Scientist: The target is an ATP-binding protein, or possibly one domain of it, with this sequence: MIVWLNGTHGVGKTTTSALVQQLIPDSRVFDAEKVGETLMDITPGLPATDNFQHWPPWRQLVVETARRVLDYTGGTLVMPMTVLVEQYWREISTGLAHHAIPVRHFVLHADEDTLRGRIEGEHPVPSPFRLQYLKPYAEAARTWLHAEAEVVDTTHLTPAQAAMRIVRATREGSGIPPQESD

The starting design is a 71-residue minibinder: DRRRRIARLEDEHEEAMRRLRREMQFTLWGVELRYGGEERARAARATVEQYAGSFAVQIQYFREELAAILQ

Where does it sit?

Colleague: Its first helix lies across the target's helical residues Glu33, Lys34, Glu37, Met40, Phe52, Phe129 and Arg130, and reaches a loop that includes Ala48 to Asn51. Its second helix meets another target loop, at His123, Pro124 and Val125. All the structures and outcomes here come from computation, with no experiment behind them.

Scientist: The binder's Arg21, on the first helix, forms a salt bridge with the target's Asp41. Is the design improved by changing arginine 21 to lysine?

Colleague: It appears not; predicted binding hardly changes. Lys21 keeps the positive charge but finds no lasting partner, which suggests that the bridge contributes little. Arg21 stays.

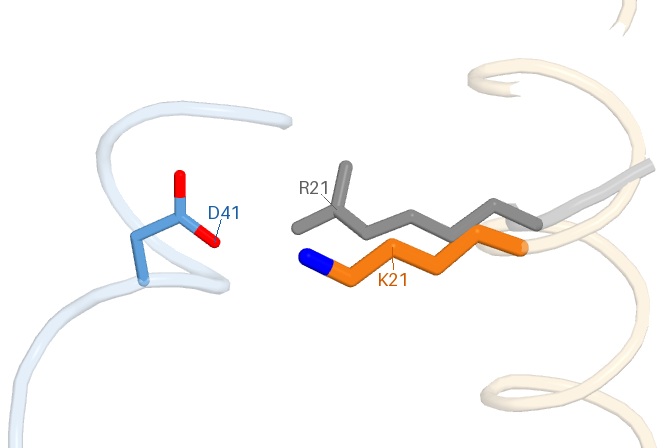
Arginine 21 to lysine beside the target's Asp41, with the old side chain in gray, the new one in orange and target residues in blue. Only one of the repeated predictions is pictured each time, with dashes for its possible hydrogen bonds; the discussion ignores those that don't recur across predictions.

Scientist: On the binder's second helix, Ser54 only grazes the target's Val125. Does serine 54 to methionine make it bind better?

Colleague: No, modelled binding stays about the same. The longer, nonpolar side chain rests against the target's Val125 and Pro128, but the binder's Arg19 loses its hydrogen bond to the Val125 backbone. The two effects may cancel, and the swap is not kept.

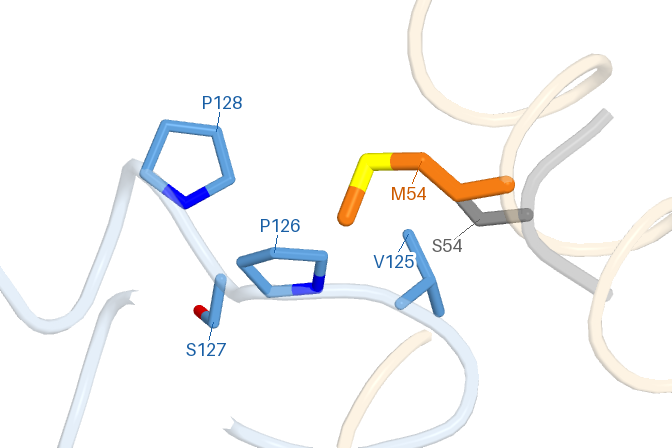
Serine 54 to methionine, with the target's Val125, Pro126, Ser127 and Pro128.

Scientist: Trp29, on the binder's first helix, lies against the target's Met40, Ala48, Thr49 and Trp55. Does tryptophan 29 to glycine push affinity up or down?

Colleague: Up, by prediction, and this mutant becomes the parent sequence. Gly29 scarcely reaches Ala48 and Thr49, but the binder's Glu32 and Leu33 both gain contact with Ala48. The binder's Arg22 also comes near the like-charged Arg130 of the target. My inference is that the bulky ring holds the helix away from the loop, and that a closer fit outweighs both the lost contacts and glycine's usual cost in a helix.

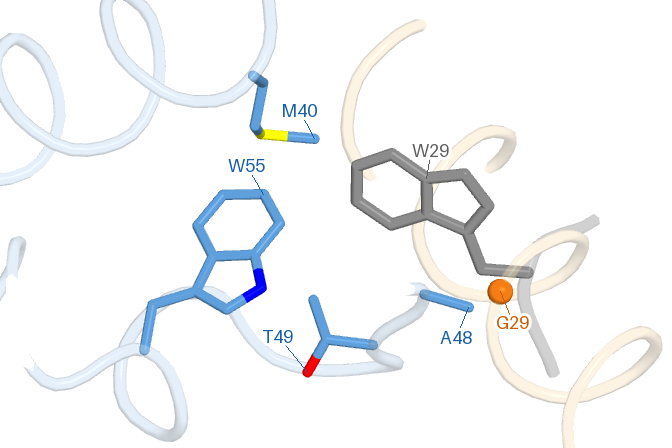
Tryptophan 29 to glycine, with the target's Met40, Ala48, Thr49 and Trp55.

Scientist: A turn earlier, the binder's Phe26 touches the target's Met40, Asp50, Asn51, Phe52 and Phe129. Say we change phenylalanine 26 to leucine. Gain, loss, or no real change?

Colleague: A predicted gain, so Leu26 joins Gly29 in the parent sequence. Leucine keeps those contacts except for Phe52. A smaller hydrophobic side chain may fit this spot more comfortably than a rigid ring, though the contacts alone don't account for the improvement.

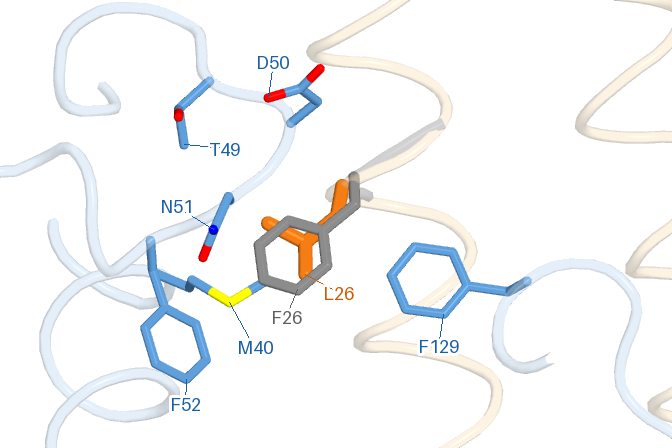
Phenylalanine 26 to leucine, with the target's Met40, Thr49, Asp50, Asn51, Phe52 and Phe129.

Scientist: The binder's Glu32 now leans on the target's Ala48. Does glutamate 32 to glutamine leave binding intact?

Colleague: No, it is predicted to impair binding severely, and the mutant has no reliable placement on the target. Glutamine is nearly the same size but neutral, so the charge may matter. Contact with an uncharged alanine doesn't explain why it would. Glu32 stays.

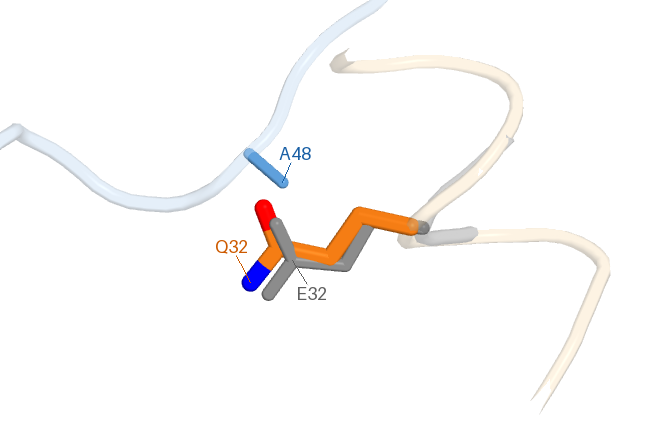
Glutamate 32 to glutamine, laid onto the parent's pose beside the target's Ala48.

Scientist: Earlier in that helix, the binder's Glu15 makes a salt bridge with the target's Lys34. Is the design improved by glutamate 15 to lysine?

Colleague: It appears not; computed binding is much the same, and the parent sequence stands. Lys15 holds no steady contact with the target. Since even reversing the charge is tolerated, that bridge is probably peripheral.

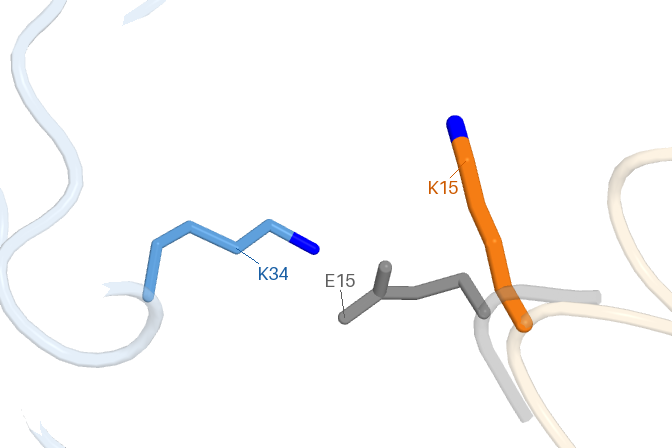
Glutamate 15 to lysine, with the target's Lys34.

Scientist: Back at the binder's Glu32, against the target's Ala48, does glutamate 32 to aspartate make it bind better?

Colleague: No, it is expected to bind far worse, and no convincing complex emerges. Aspartate keeps the charge but is a carbon shorter and less suited to a helix. Taken with glutamine, this suggests that neither charge nor length is enough alone. The swap is dropped.

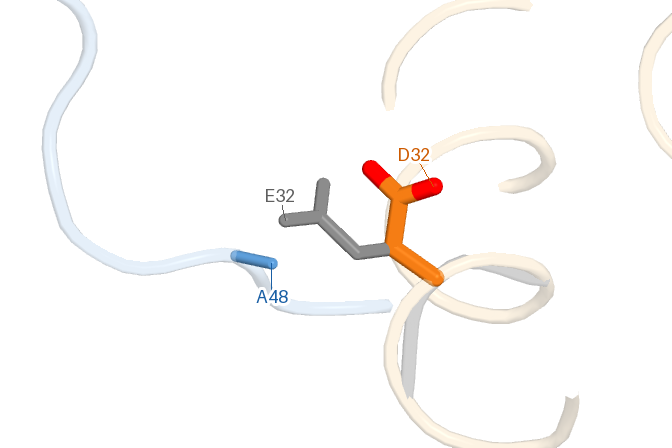
Glutamate 32 to aspartate, overlaid on the parent's pose with the target's Ala48.

Scientist: Next door, the binder's Leu33 sits against the target's Ala48 and Thr49. Would you expect leucine 33 to alanine to move affinity up or down?

Colleague: Down, in the prediction. Ala33 makes no persistent contact with the target. Its methyl group is probably too short to cover the loop as leucine does, so the parent sequence keeps Leu33.

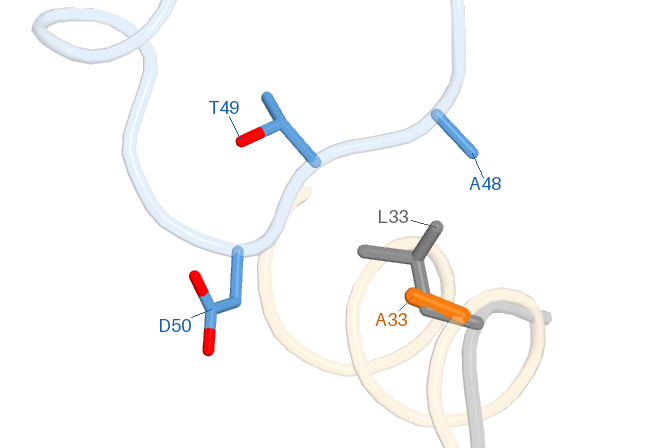
Leucine 33 to alanine, with the target's Ala48, Thr49 and Asp50.

Scientist: Suppose we change the binder's glutamate 32 to alanine, again where it meets the target's Ala48. Gain, loss, or no real change?

Colleague: A large predicted loss, with no trustworthy bound arrangement, so it is not carried forward. Alanine favors helices, which makes it unlikely that helix stability alone explains this position. It seems to need glutamate's reach and charge together, for reasons the contacts leave open.

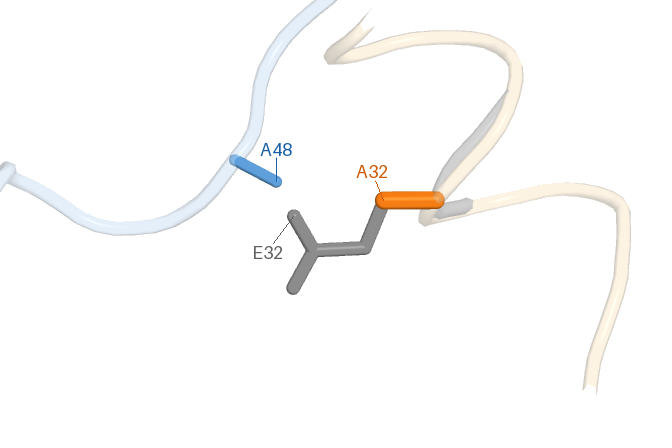
Glutamate 32 to alanine, placed on the parent's pose next to the target's Ala48.

Scientist: The binder's Arg22, on the first helix, forms salt bridges with the target's Glu33 and Glu37 and lies along Met40. Does binding survive arginine 22 to histidine?

Colleague: No, modelled binding suffers badly, and the mutant cannot be positioned with any certainty. Histidine is shorter and mostly uncharged at neutral pH, so it presumably cannot engage both glutamates as arginine's long, positive side chain does. Arg22 stays.

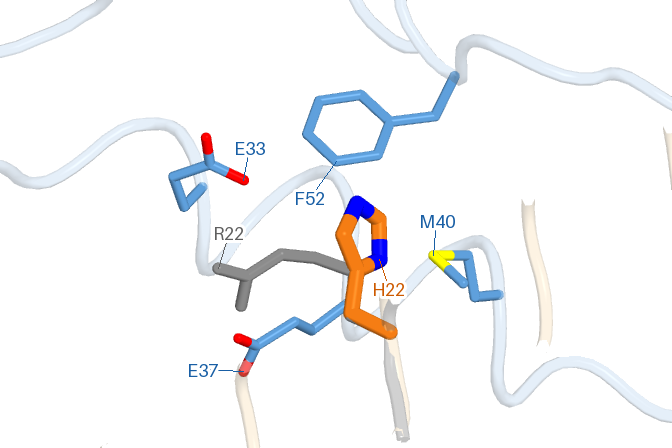
Arginine 22 to histidine, laid onto the parent's pose with the target's Glu33, Glu37, Met40 and Phe52.

Scientist: On the binder's second helix, Tyr51 just brushes the target's Phe129. Is the design improved by tyrosine 51 to phenylalanine?

Colleague: It appears not; the prediction is essentially unchanged. With the hydroxyl gone, Phe51 has no steady contact with the target. The original touch probably adds little, and the parent sequence keeps its tyrosine.

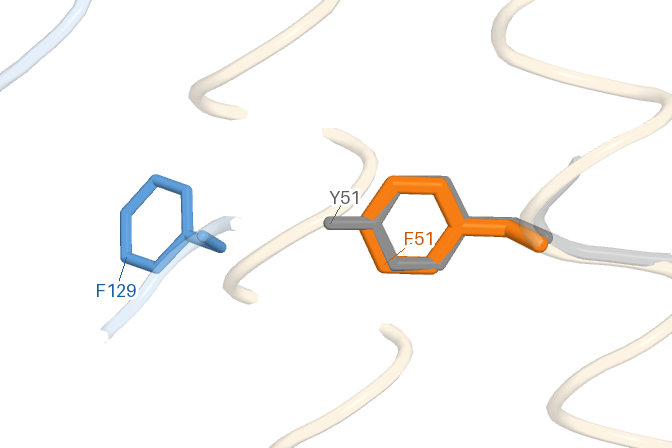
Tyrosine 51 to phenylalanine, with the target's Phe129.

Scientist: Returning to the binder's Glu15 and its bridge to the target's Lys34, does glutamate 15 to serine give better binding?

Colleague: No, predicted binding stays about level. Ser15 has no stable partner, and the binder's Glu23 also loses its salt bridge with the target's Arg130. As with lysine, the result suggests that the interface depends little on position 15. Glu15 remains.

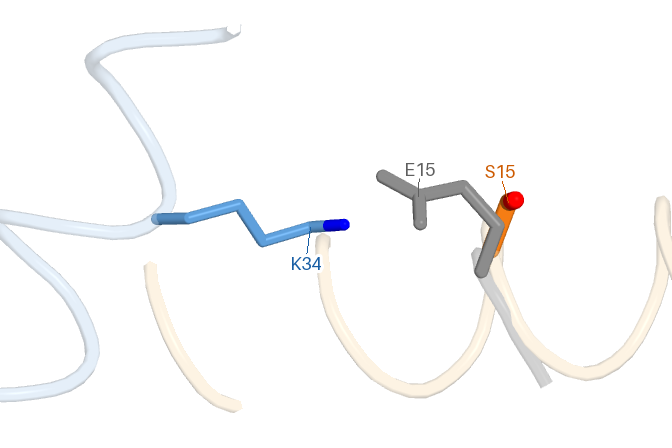
Glutamate 15 to serine, with the target's Lys34.

Scientist: What about the binder's arginine 22 to glutamine, at the position that meets the target's Glu33, Glu37 and Met40? Does affinity go up or down?

Colleague: Sharply down, as computed, and the binding mode is left uncertain. Glutamine can donate hydrogen bonds, but like histidine it lacks arginine's reach and dependable positive charge. Both mutants point to the pairing with the target's glutamates as an anchor, so Arg22 is retained.

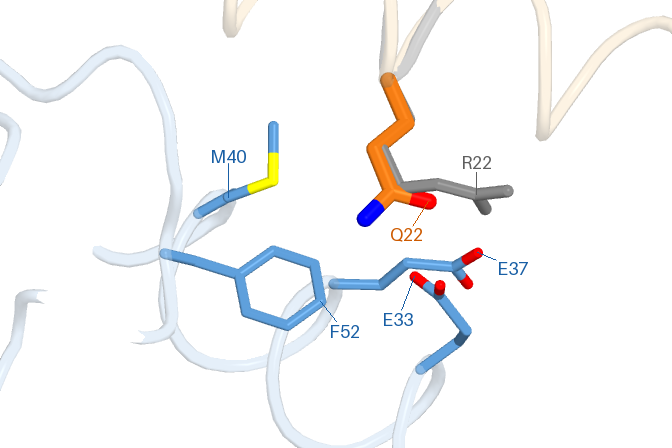
Arginine 22 to glutamine, overlaid on the parent's pose with the target's Glu33, Glu37, Met40 and Phe52.

Scientist: Say we change the binder's leucine 33 to isoleucine, where it covers the target's Ala48 and Thr49. Gain, loss, or no real change?

Colleague: A heavy predicted loss, beyond that for alanine, with no dependable fit to the target. Isoleucine matches leucine in size but branches next to the backbone, which may crowd the loop or strain the helix. With alanine apparently too short, shape seems to matter as well as hydrophobic bulk. Leu33 stays.

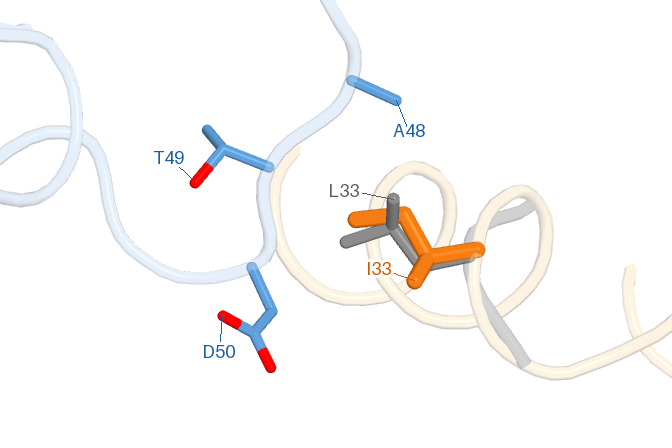
Leucine 33 to isoleucine, placed on the parent's pose with the target's Ala48, Thr49 and Asp50.

Scientist: The binder's Ser54 still has only its faint contact with the target's Val125. Does serine 54 to aspartate leave binding intact?

Colleague: Yes, and it is predicted to improve it, so the swap is kept. Asp54 settles against Val125. On the first helix, the binder's Arg18 gains contact with the target's Lys34 and regains a salt bridge with Glu37 seen in the starting design, while Arg22 presses against Glu33. Methionine also reaches Val125 without a net benefit, so the gain may come from a small shift in how the whole binder sits. Why aspartate would cause that is unclear.

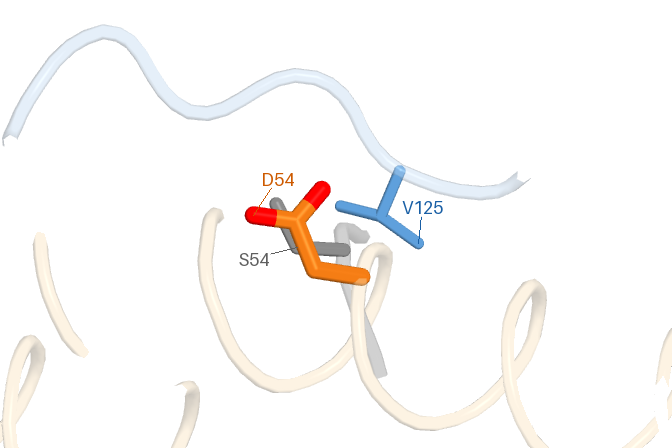
Serine 54 to aspartate, with the target's Val125.

Scientist: Which design is best overall?

Colleague: The one combining tryptophan 29 to glycine, phenylalanine 26 to leucine and serine 54 to aspartate. It is predicted to bind far better than the starting design, with a confidently modelled interface. Its sequence is: DRRRRIARLEDEHEEAMRRLRREMQLTLGGVELRYGGEERARAARATVEQYAGDFAVQIQYFREELAAILQ

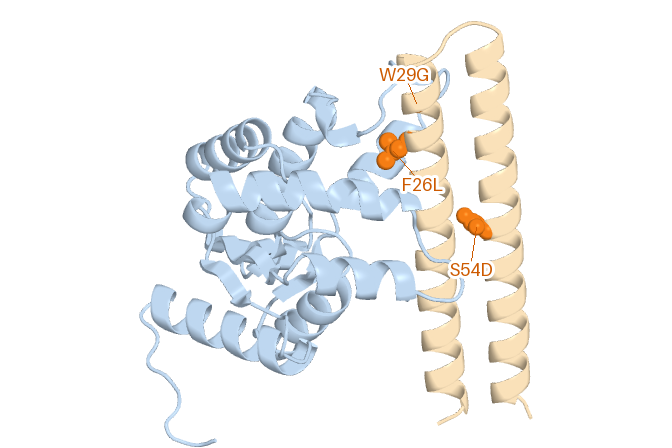
The whole final complex, with the target in pale blue, the binder in pale orange and the side chains that differ from the start as orange spheres.

Scientist: So what does this target want from a binder?

Colleague: The predictions favor a long, positive side chain at binder position 22, with arginine bridging the target's Glu33 and Glu37. They favor leucine over phenylalanine at 26, amid the target's Met40, Asp50, Asn51 and Phe129, and also Phe52 in the final model. Along the target's Ala48 and Thr49, they prefer glycine to tryptophan at 29, followed by glutamate at 32 and leucine at 33. Aspartate is the preferred residue at 54, against the target's Val125.

The binder's Arg18, Arg19, Glu23 and Gln25 also make contacts, and its Val57, Gln58 and Tyr61 cover the target's His123 to Val125, but no mutant tests them. Positions 15, 21 and 51 tolerate the swaps tried without gaining from them. The predictions argue against large rings at 26 and 29, against shortening or neutralizing Arg22 or Glu32, and against trimming Leu33 or moving its branch toward the backbone.